Fitting a helical minibinder to GrpE

The surface covered here is a long, mostly helical stretch of GrpE, the nucleotide exchange factor of the chaperone DnaK, in this case from an unclassified Chloroflexota bacterium. Leucines, valines, isoleucines and a few aromatic residues make much of it greasy, with polar and charged side chains scattered alongside. A 77-residue minibinder lies against it with two helices.

The target sequence: MNDEMTTRDDVKNGSDDSSAQTAAEHLRDLQRLAAEFSNYRKRADAEKNDVVRYANADLIRRLLTVLDSFDRALEQMPPELQRFSWVEGIWLVERQLRAILEQEGLVPISAVGRLFDPFEMEAVMYDETSDVPEGTVISEMQKGYKLNDRAIRPALVKLAKAPQAHVKEAKE

The starting binder: MEELLKKIEKGGKELFKFMSSLLKKLAEAFKKAKDNNGNDDPIPEIADAIEKFLKKFRKYFIKFFKAVLKMLKEKKQ

Predicted complex (target, then binder):
């Protein structure tokens, strides 16, 4: 069998070392592939959950415009109307809508009195006459909301600002 | 002025009743979707309920409030 002389060269050259290196290489490849598969699976699961939450968030975000409309209507309510019982009924409707949305995971962003947080807030006004530290939220121009720990709409806020070159210590 | 305020009170009470019924339908849609949704996609039913609520809210609430403001403005002239 002349092929055995060639076979002995092939066998001699790598049978044990090649098999041990090949087994070690396969083990490392399997460990790498398992880690990659685990990472893929975590990303796929996170993306699926984000799609469900995102679709729900889009629908809820549309309902936030109704809450804003109630707030605007109350701000514009003529004093002649504020004494009527149906005005209290309208507030009850607003609170019931808010309760439904809270059952879906809606939570208002508590902004006033905090330091500015760009993950939850957007600065739209500054006030240089305030006595509070720079970057403190003075007031809320529009309510922000989180859904399942994710801000679906930032709070629009007015911040305290101190001019660096023009800050006066004697205010009065 | 008394007759105008009486009309506004009556219209406001009817608006409240109507908005309450719309909100009840919205709440029922969310509840039904959760009760059914062990296995089903709830998004189409909820989207339809939200869209109907938004449409009726704009048609009746906004229109009523604007009409009241207009009537009060005309009375002051």
């Amino acid at each position: 069998m002349n092929d055995e002389m060639t076979t002995r060269d092939d066998v001699k050259n790598g049978s044990d070392d090649s098999s041990a290196q090949t087994a070690a290489e396969h083990l490392r490849d399997l460990q790498r592939l398992a880690a990659e598969f685990s990472n893929y699976r975590k990303r796929a699961d996170a993306e699926k959950n984000d799609v469900v939450r995102y679709a729900n968030a889009d629908l809820i975000r549309r309902l936030l415009t109704v809450l804003d409309s109630f707030d605007r209507a109350l701000e514009q309510m003529p004093p002649e109307l504020q004494r009527f019982s149906w005005v209290e009924g309208i507030w009850l409707v607003e609170r019931q809508l808010r309760a439904i949305l809270e059952q879906e995971g809606l939570v208002p962003i508590s902004a006033v009195g905090r330091l500015f947080d760009p993950f939850e807030m957007e600065a739209v006004m500054y006030d240089e006459t305030s006595d509070v530290p720079e970057g403190t939220v003075i007031s809320e121009m529009q309510k922000g909301y989180k859904l399942n720990d994710r801000a679906i709409r930032p709070a629009l806020v007015k911040l305290a600002k101190a001019p660096q070159a023009h800050v006066k210590e004697a205010k009065e | 002025m008394e007759e105008l305020l009486k009309k506004i009170e009556k219209g406001g009470k009817e608006l409240f009743k109507f908005m309450s019924s719309l909100l009840k339908k919205l709440a029922e849609a969310f509840k039904k979707a959760k009760d059914n949704n062990g296995n089903d996609d709830p998004i189409p039913e909820i989207a339809d309920a939200i869209e109907k609520f938004l449409k009726k809210f704009r048609k009746y609430f906004i229109k009523f409030f604007k009409a009241v403001l207009k009537m009060l403005k005309e009375k002051k002239q």

The binder's first helix runs past target residues W86, V93 and I100, while its second follows the target from L59 through F70 to L81. Every structure and outcome below is a computer prediction, and none has been measured. Each design is built on the current lead, the best so far, and compared with it.

The first mutation, L5->M, is predicted to be neutral. Near the beginning of the binder's first helix, leucine and methionine both rest against target F84, so one medium-sized hydrophobic side chain seems to serve as well as another. Binder E9 picks up hydrogen bonds to target S85 and binder F65 loses touch with target Q76, with no clear net effect. The starting design remains the current lead.

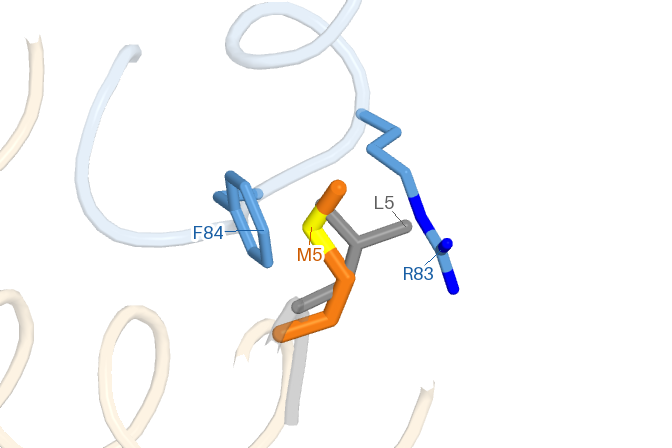
L5->M beside target R83 and F84, with the old side chain in gray, the new one in orange and target residues in blue. In every panel, a dashed line is a polar contact in that particular model; some don't hold up in repeat predictions, and the text doesn't count them.

With G12->I, computed binding goes down sharply. The glycine, also in the first helix, only grazes target W86, and the model cannot place the variant with confidence. A light contact need not mean spare room: the lack of a side chain may be what lets the helix approach the tryptophan.

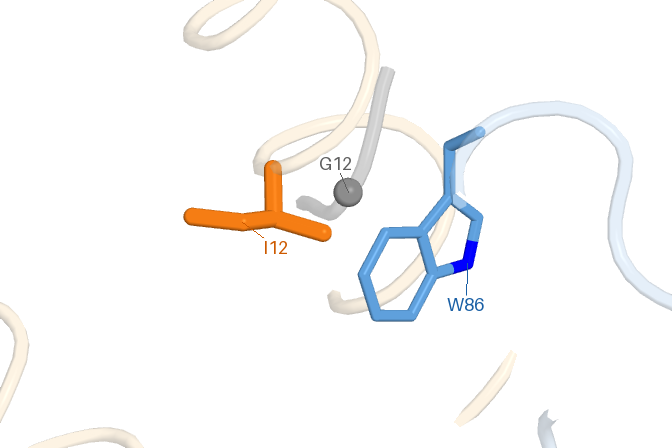
G12->I laid onto the earlier design's pose, next to target W86.

F57->M ranks far worse. This phenylalanine sits midway along the binder's second helix, against target V66, S69 and F70, and the methionine variant has no reliable pose. Methionine is hydrophobic too, but a flexible chain probably cannot stand in for a broad, rigid ring.

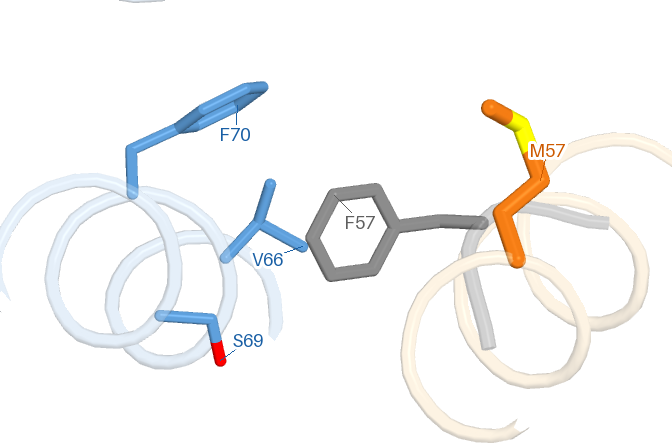
F57->M overlaid on the earlier pose, with target V66, S69 and F70.

L26->Q is predicted to diminish binding greatly. From the first helix, the leucine just brushes target L63 and L97, yet replacing it leaves the docking uncertain. Perhaps a polar amide is costly in these oily surroundings, or the leucine helps hold the binder's own helices together.

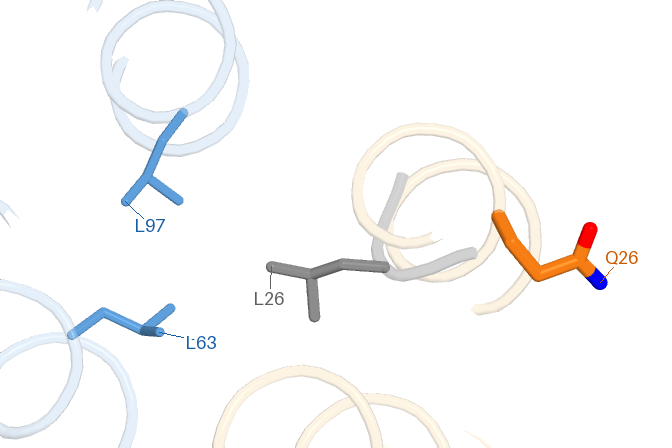
L26->Q on the earlier pose, near target L63 and L97.

The calculation disfavors F30->M. Farther along the first helix, the phenylalanine touches target I100 and E104, whereas methionine keeps only E104. Binder I8 and E9 gain hydrogen bonds at the distant end, but the lost hydrophobic contact with I100 plausibly matters more.

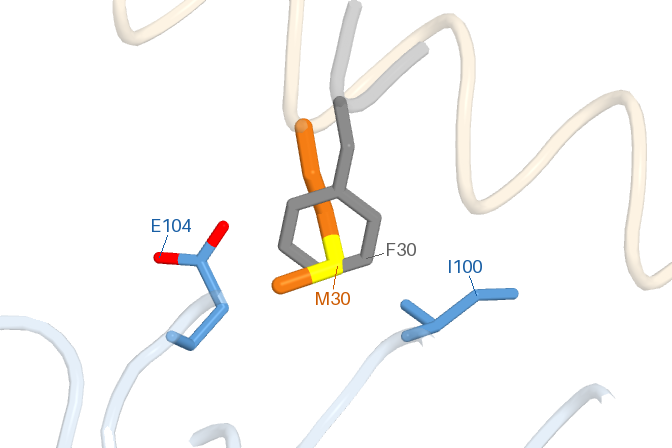
F30->M with target I100 and E104.

F57->Y ranks worse, though less severely than methionine at this position. The ring that meets target V66, S69 and F70 is retained, but the model again finds no convincing arrangement. Together, the substitutions suggest a site that prefers an aromatic ring and has trouble accommodating an added hydroxyl.

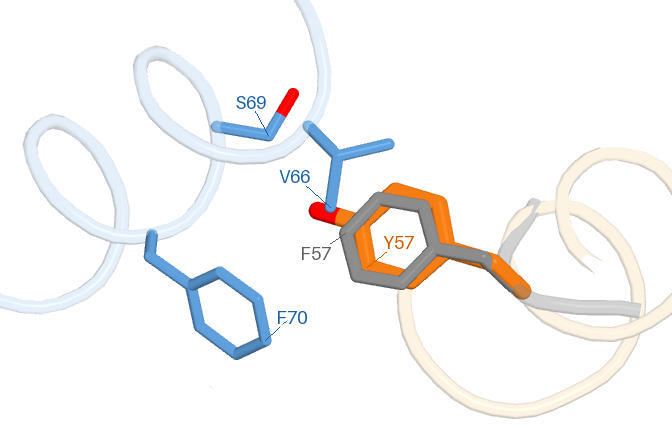
F57->Y superimposed on the earlier pose, facing target V66, S69 and F70.

F65->M is predicted to boost binding. In the second helix, the phenylalanine lies against target A73, Q76 and M77, while methionine makes only light contact with A73, M77 and I90. Elsewhere, binder S20 and E9 form hydrogen bonds to target Q96 and S85, respectively, and binder V68 reaches target W86. A slimmer side chain may let the rest of the binder settle more comfortably. This design becomes the current lead.

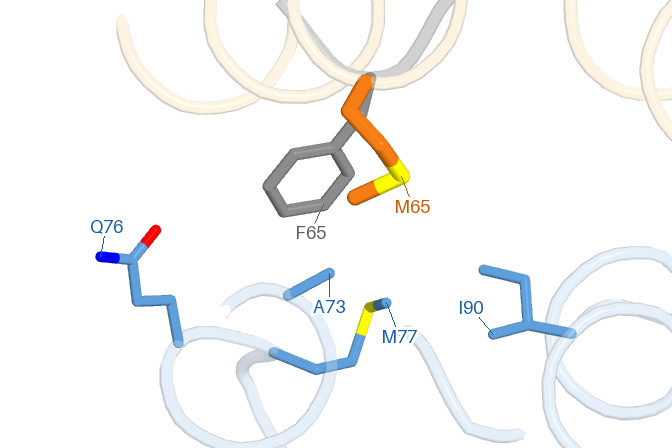
F65->M among target A73, Q76, M77 and I90.

Combining E9->A with F57->M sends computed binding far down. Alanine cannot make the glutamate's hydrogen bond to target S85 and offers less surface to W86, while position 57 again gives up its ring. No dependable pose emerges. F57->M was already very damaging alone, so this says little about E9.

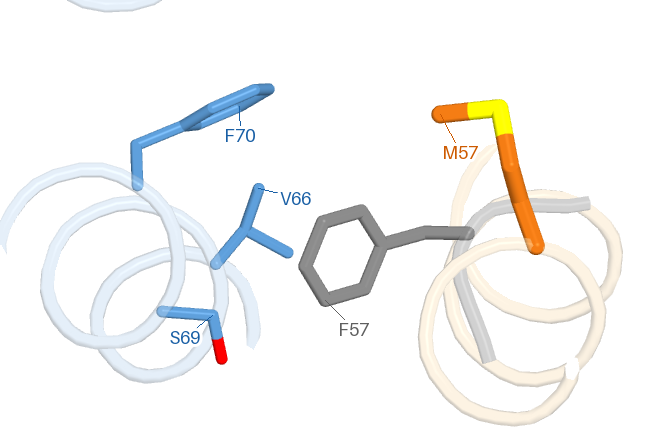
F57->M, one of the paired mutations, laid onto the earlier pose by target V66, S69 and F70.

The pair L23->H and E51->W is strongly disfavored. Binder L23 nestles among target V93, Q96, L97 and I100, and binder E51, on the second helix, forms a salt bridge with target R62. The variant's placement is uncertain. Putting a polar ring in a greasy patch could explain the result, as could trading a complementary charge for a bulky indole.

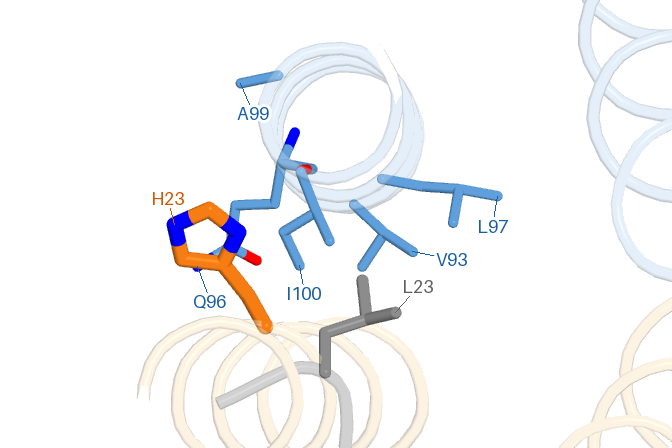
L23->H on the earlier pose, surrounded by target V93, Q96, L97, A99 and I100.

Together, M19->S and E51->D are predicted to be beneficial. Serine in the first helix still touches target V93, as methionine did, and the shorter aspartate preserves the salt bridge with target R62. Binder I8, K13 and I43 gain contacts with target L81, W86 and L59, respectively, while a few others lapse, including the hydrogen bond from binder E9 to target S85. The smaller side chains may let the helices reseat, though neither mutation can be credited alone. Both join M65 in the current lead.

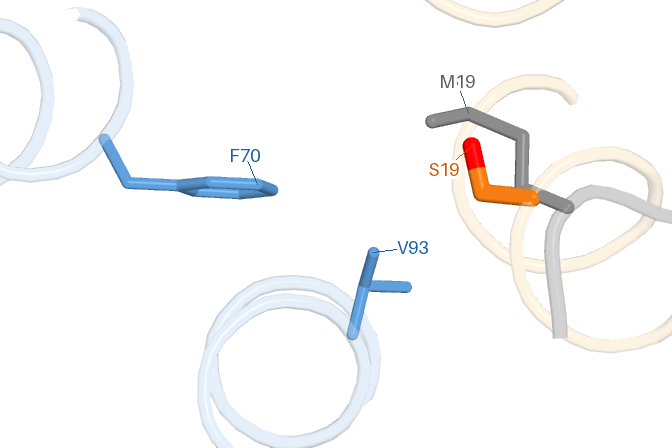
M19->S with target F70 and V93.

A33->L ranks much worse. The alanine, late in the first helix, has no consistent contact with the target. Leucine reaches target N56, and binder F30 now does too, so lost contacts do not explain the drop. Pressing hydrophobic bulk against a polar amide may simply be a poor trade.

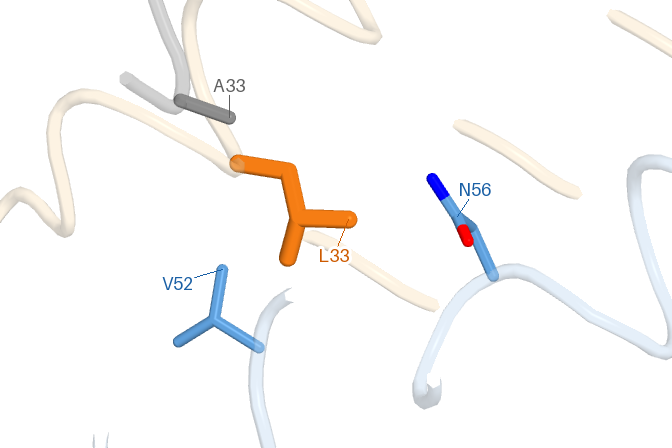
A33->L near target V52 and N56.

Computed binding falls steeply with I8->V and A47->L. Binder I8 spans target L81 and W86, but the shorter valine retains only W86. On the second helix, leucine meets the same target L59 that alanine did. The cause could be a gap at one site, crowding at the other, or both.

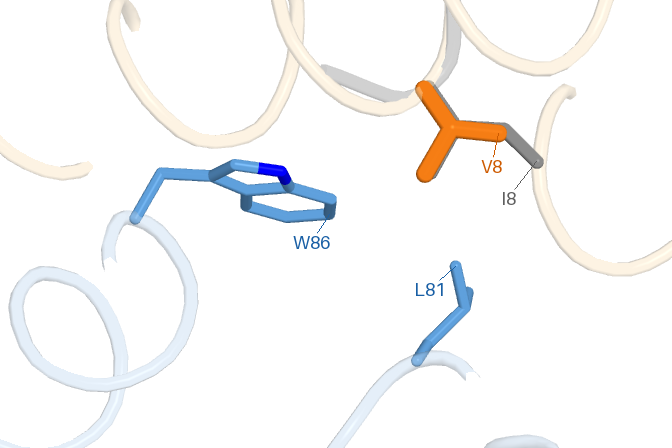
I8->V alongside target L81 and W86.

F16->L is predicted to be highly deleterious. The first-helix phenylalanine covers target G89, L92 and V93, while leucine touches only G89. Binder S20 also loses its hydrogen bond to target Q96. A glycine leaves a shallow hollow on a helix, and a flat ring seems well suited to filling this one while reaching the side chains around it.

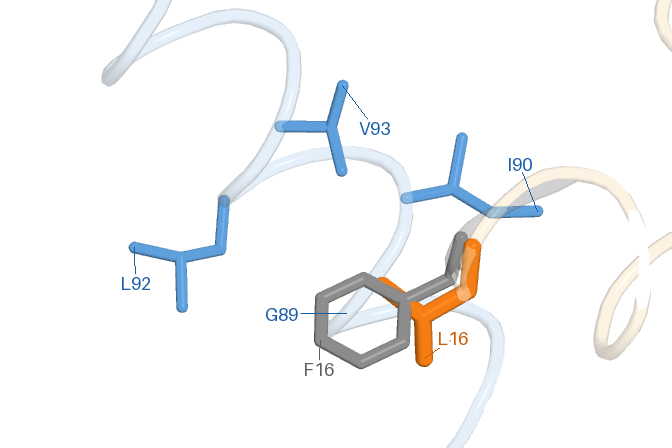
F16->L opposite target G89, I90, L92 and V93.

L72->Q ranks better. Near the end of the second helix, both side chains lean on P78 in a target loop, and the contacts offer no explanation for the gain. Possibly this edge position is exposed enough to suit a polar tip. Q72 is carried into the current lead.

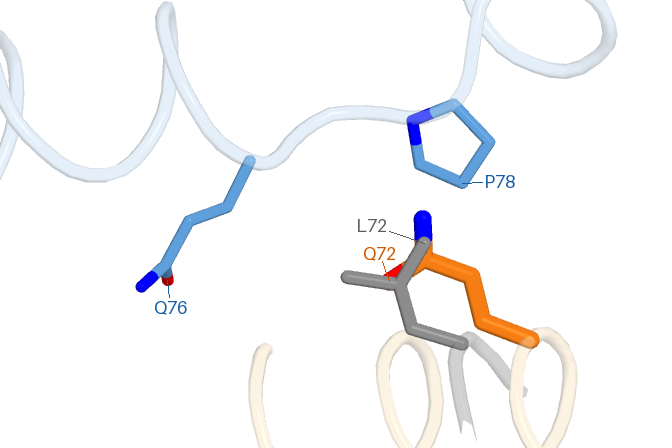
L72->Q beside target Q76 and P78.

Making M1->L and L15->F together is predicted to diminish binding. Neither residue at the binder's first position engages the target steadily. At position 15, leucine touches target I90, and phenylalanine extends to F70 and V93 as well. Binder L26 and F61 also gain contacts, so the interface looks fuller despite the outcome. The ring may crowd its surroundings, but its effect is not separated from that of M1->L.

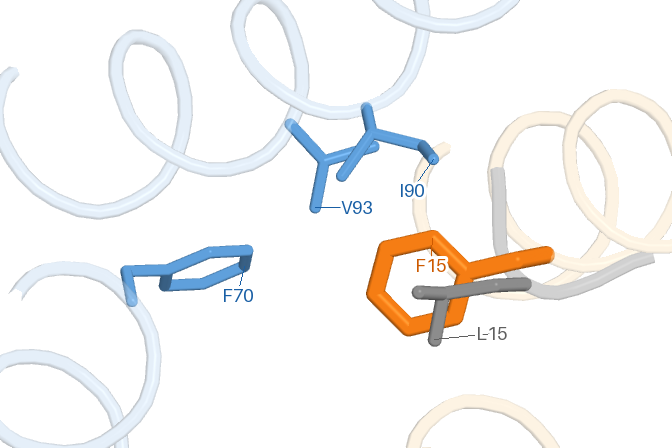
L15->F with target F70, I90 and V93.

F16->L, now in the lead that carries Q72, again ranks far worse. Leucine keeps target G89 but lets go of L92 and V93, and the hydrogen bond between binder S20 and target Q96 disappears as before. The repetition strengthens the case for the ring's reach.

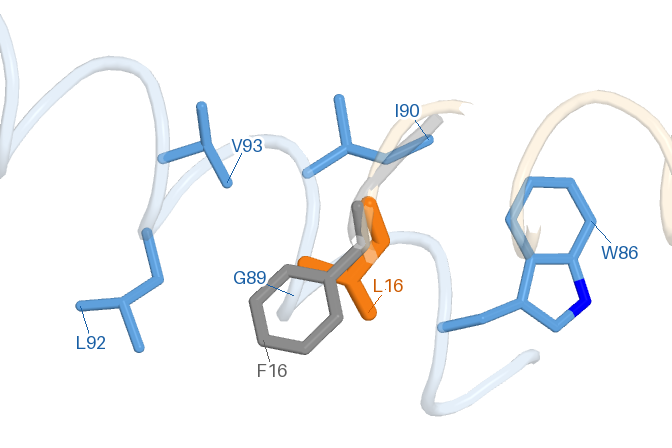
F16->L amid target W86, G89, I90, L92 and V93.

The calculation heavily disfavors F64->S. This second-helix phenylalanine fits among target M77, W86 and I90, whereas serine merely skims L81. The binder shifts, gaining contacts with target F84 and S85 but losing those from its K13 to target W86 and its K34 to the backbone of target Q103. The ring appears to anchor the pose in a hydrophobic cluster that a small polar residue cannot fill.

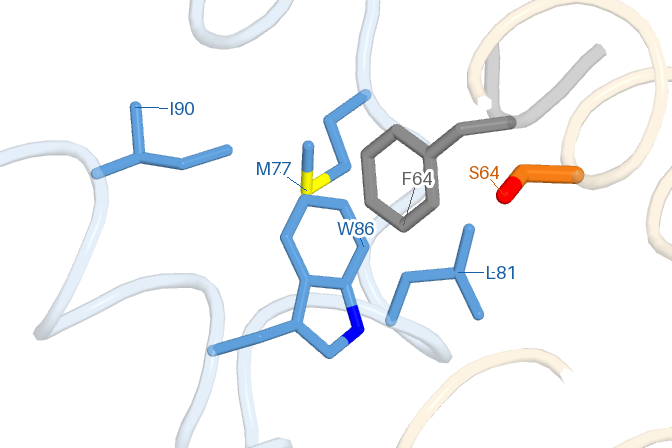
F64->S with target M77, L81, W86 and I90.

F16->L paired with K76->N is predicted to weaken binding greatly. Binder position 76, at the end of the second helix, stays clear of steady target contact with either residue. Leucine 16 once more holds only target G89, and binder S20 and L23 both lose target Q96. Given its behavior alone, F16->L is the likely cause.

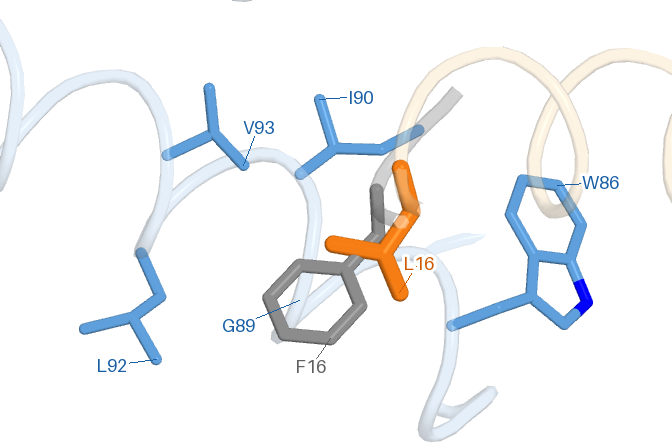
F16->L from the paired design, with target W86, G89, I90, L92 and V93.

The best design overall carries M19->S, E51->D, F65->M and L72->Q. It ranks far better than the start and has a confidently predicted interface.

Its sequence: MEELLKKIEKGGKELFKFSSSLLKKLAEAFKKAKDNNGNDDPIPEIADAIDKFLKKFRKYFIKFMKAVLKMQKEKKQ

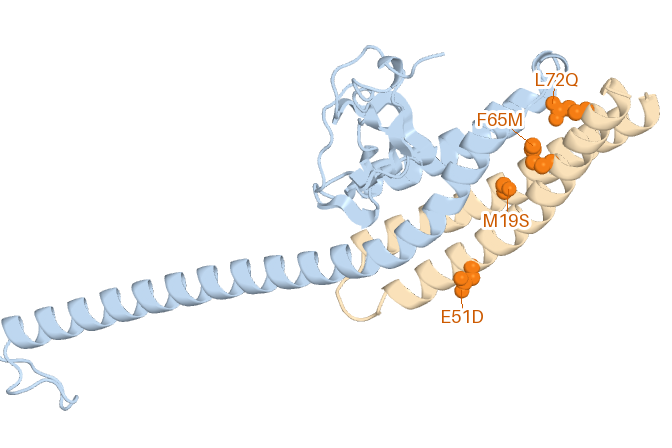
The final complex, with the target in pale blue, the binder in pale orange and side chains that differ from the start as orange spheres.

For this target, the predictions favor a binder anchored by phenylalanines: F16 over target G89, L92 and V93, F30 at target I100, F57 against target V66 and F70, and F64 among target M77, W86 and I90. Aliphatic residues fill in around them, with binder L26 preferred over glutamine beside target L63. Keeping binder I8, L15 and L23 also looks sensible, although they were changed only in pairs. The favored design adds polar links from binder D51 to target R62, S20 to Q96, K34 to E104 and K75 to E80.

Elsewhere the predictions favor restraint: glycine at binder position 12, alanine at 33, methionine over phenylalanine at 65, glutamine at 72, and serine at 19 together with aspartate at 51. They argue against shrinking the aromatic anchors, adding a hydroxyl at 57, putting polar groups into the hydrophobic center, or enlarging a small residue just because it makes little contact.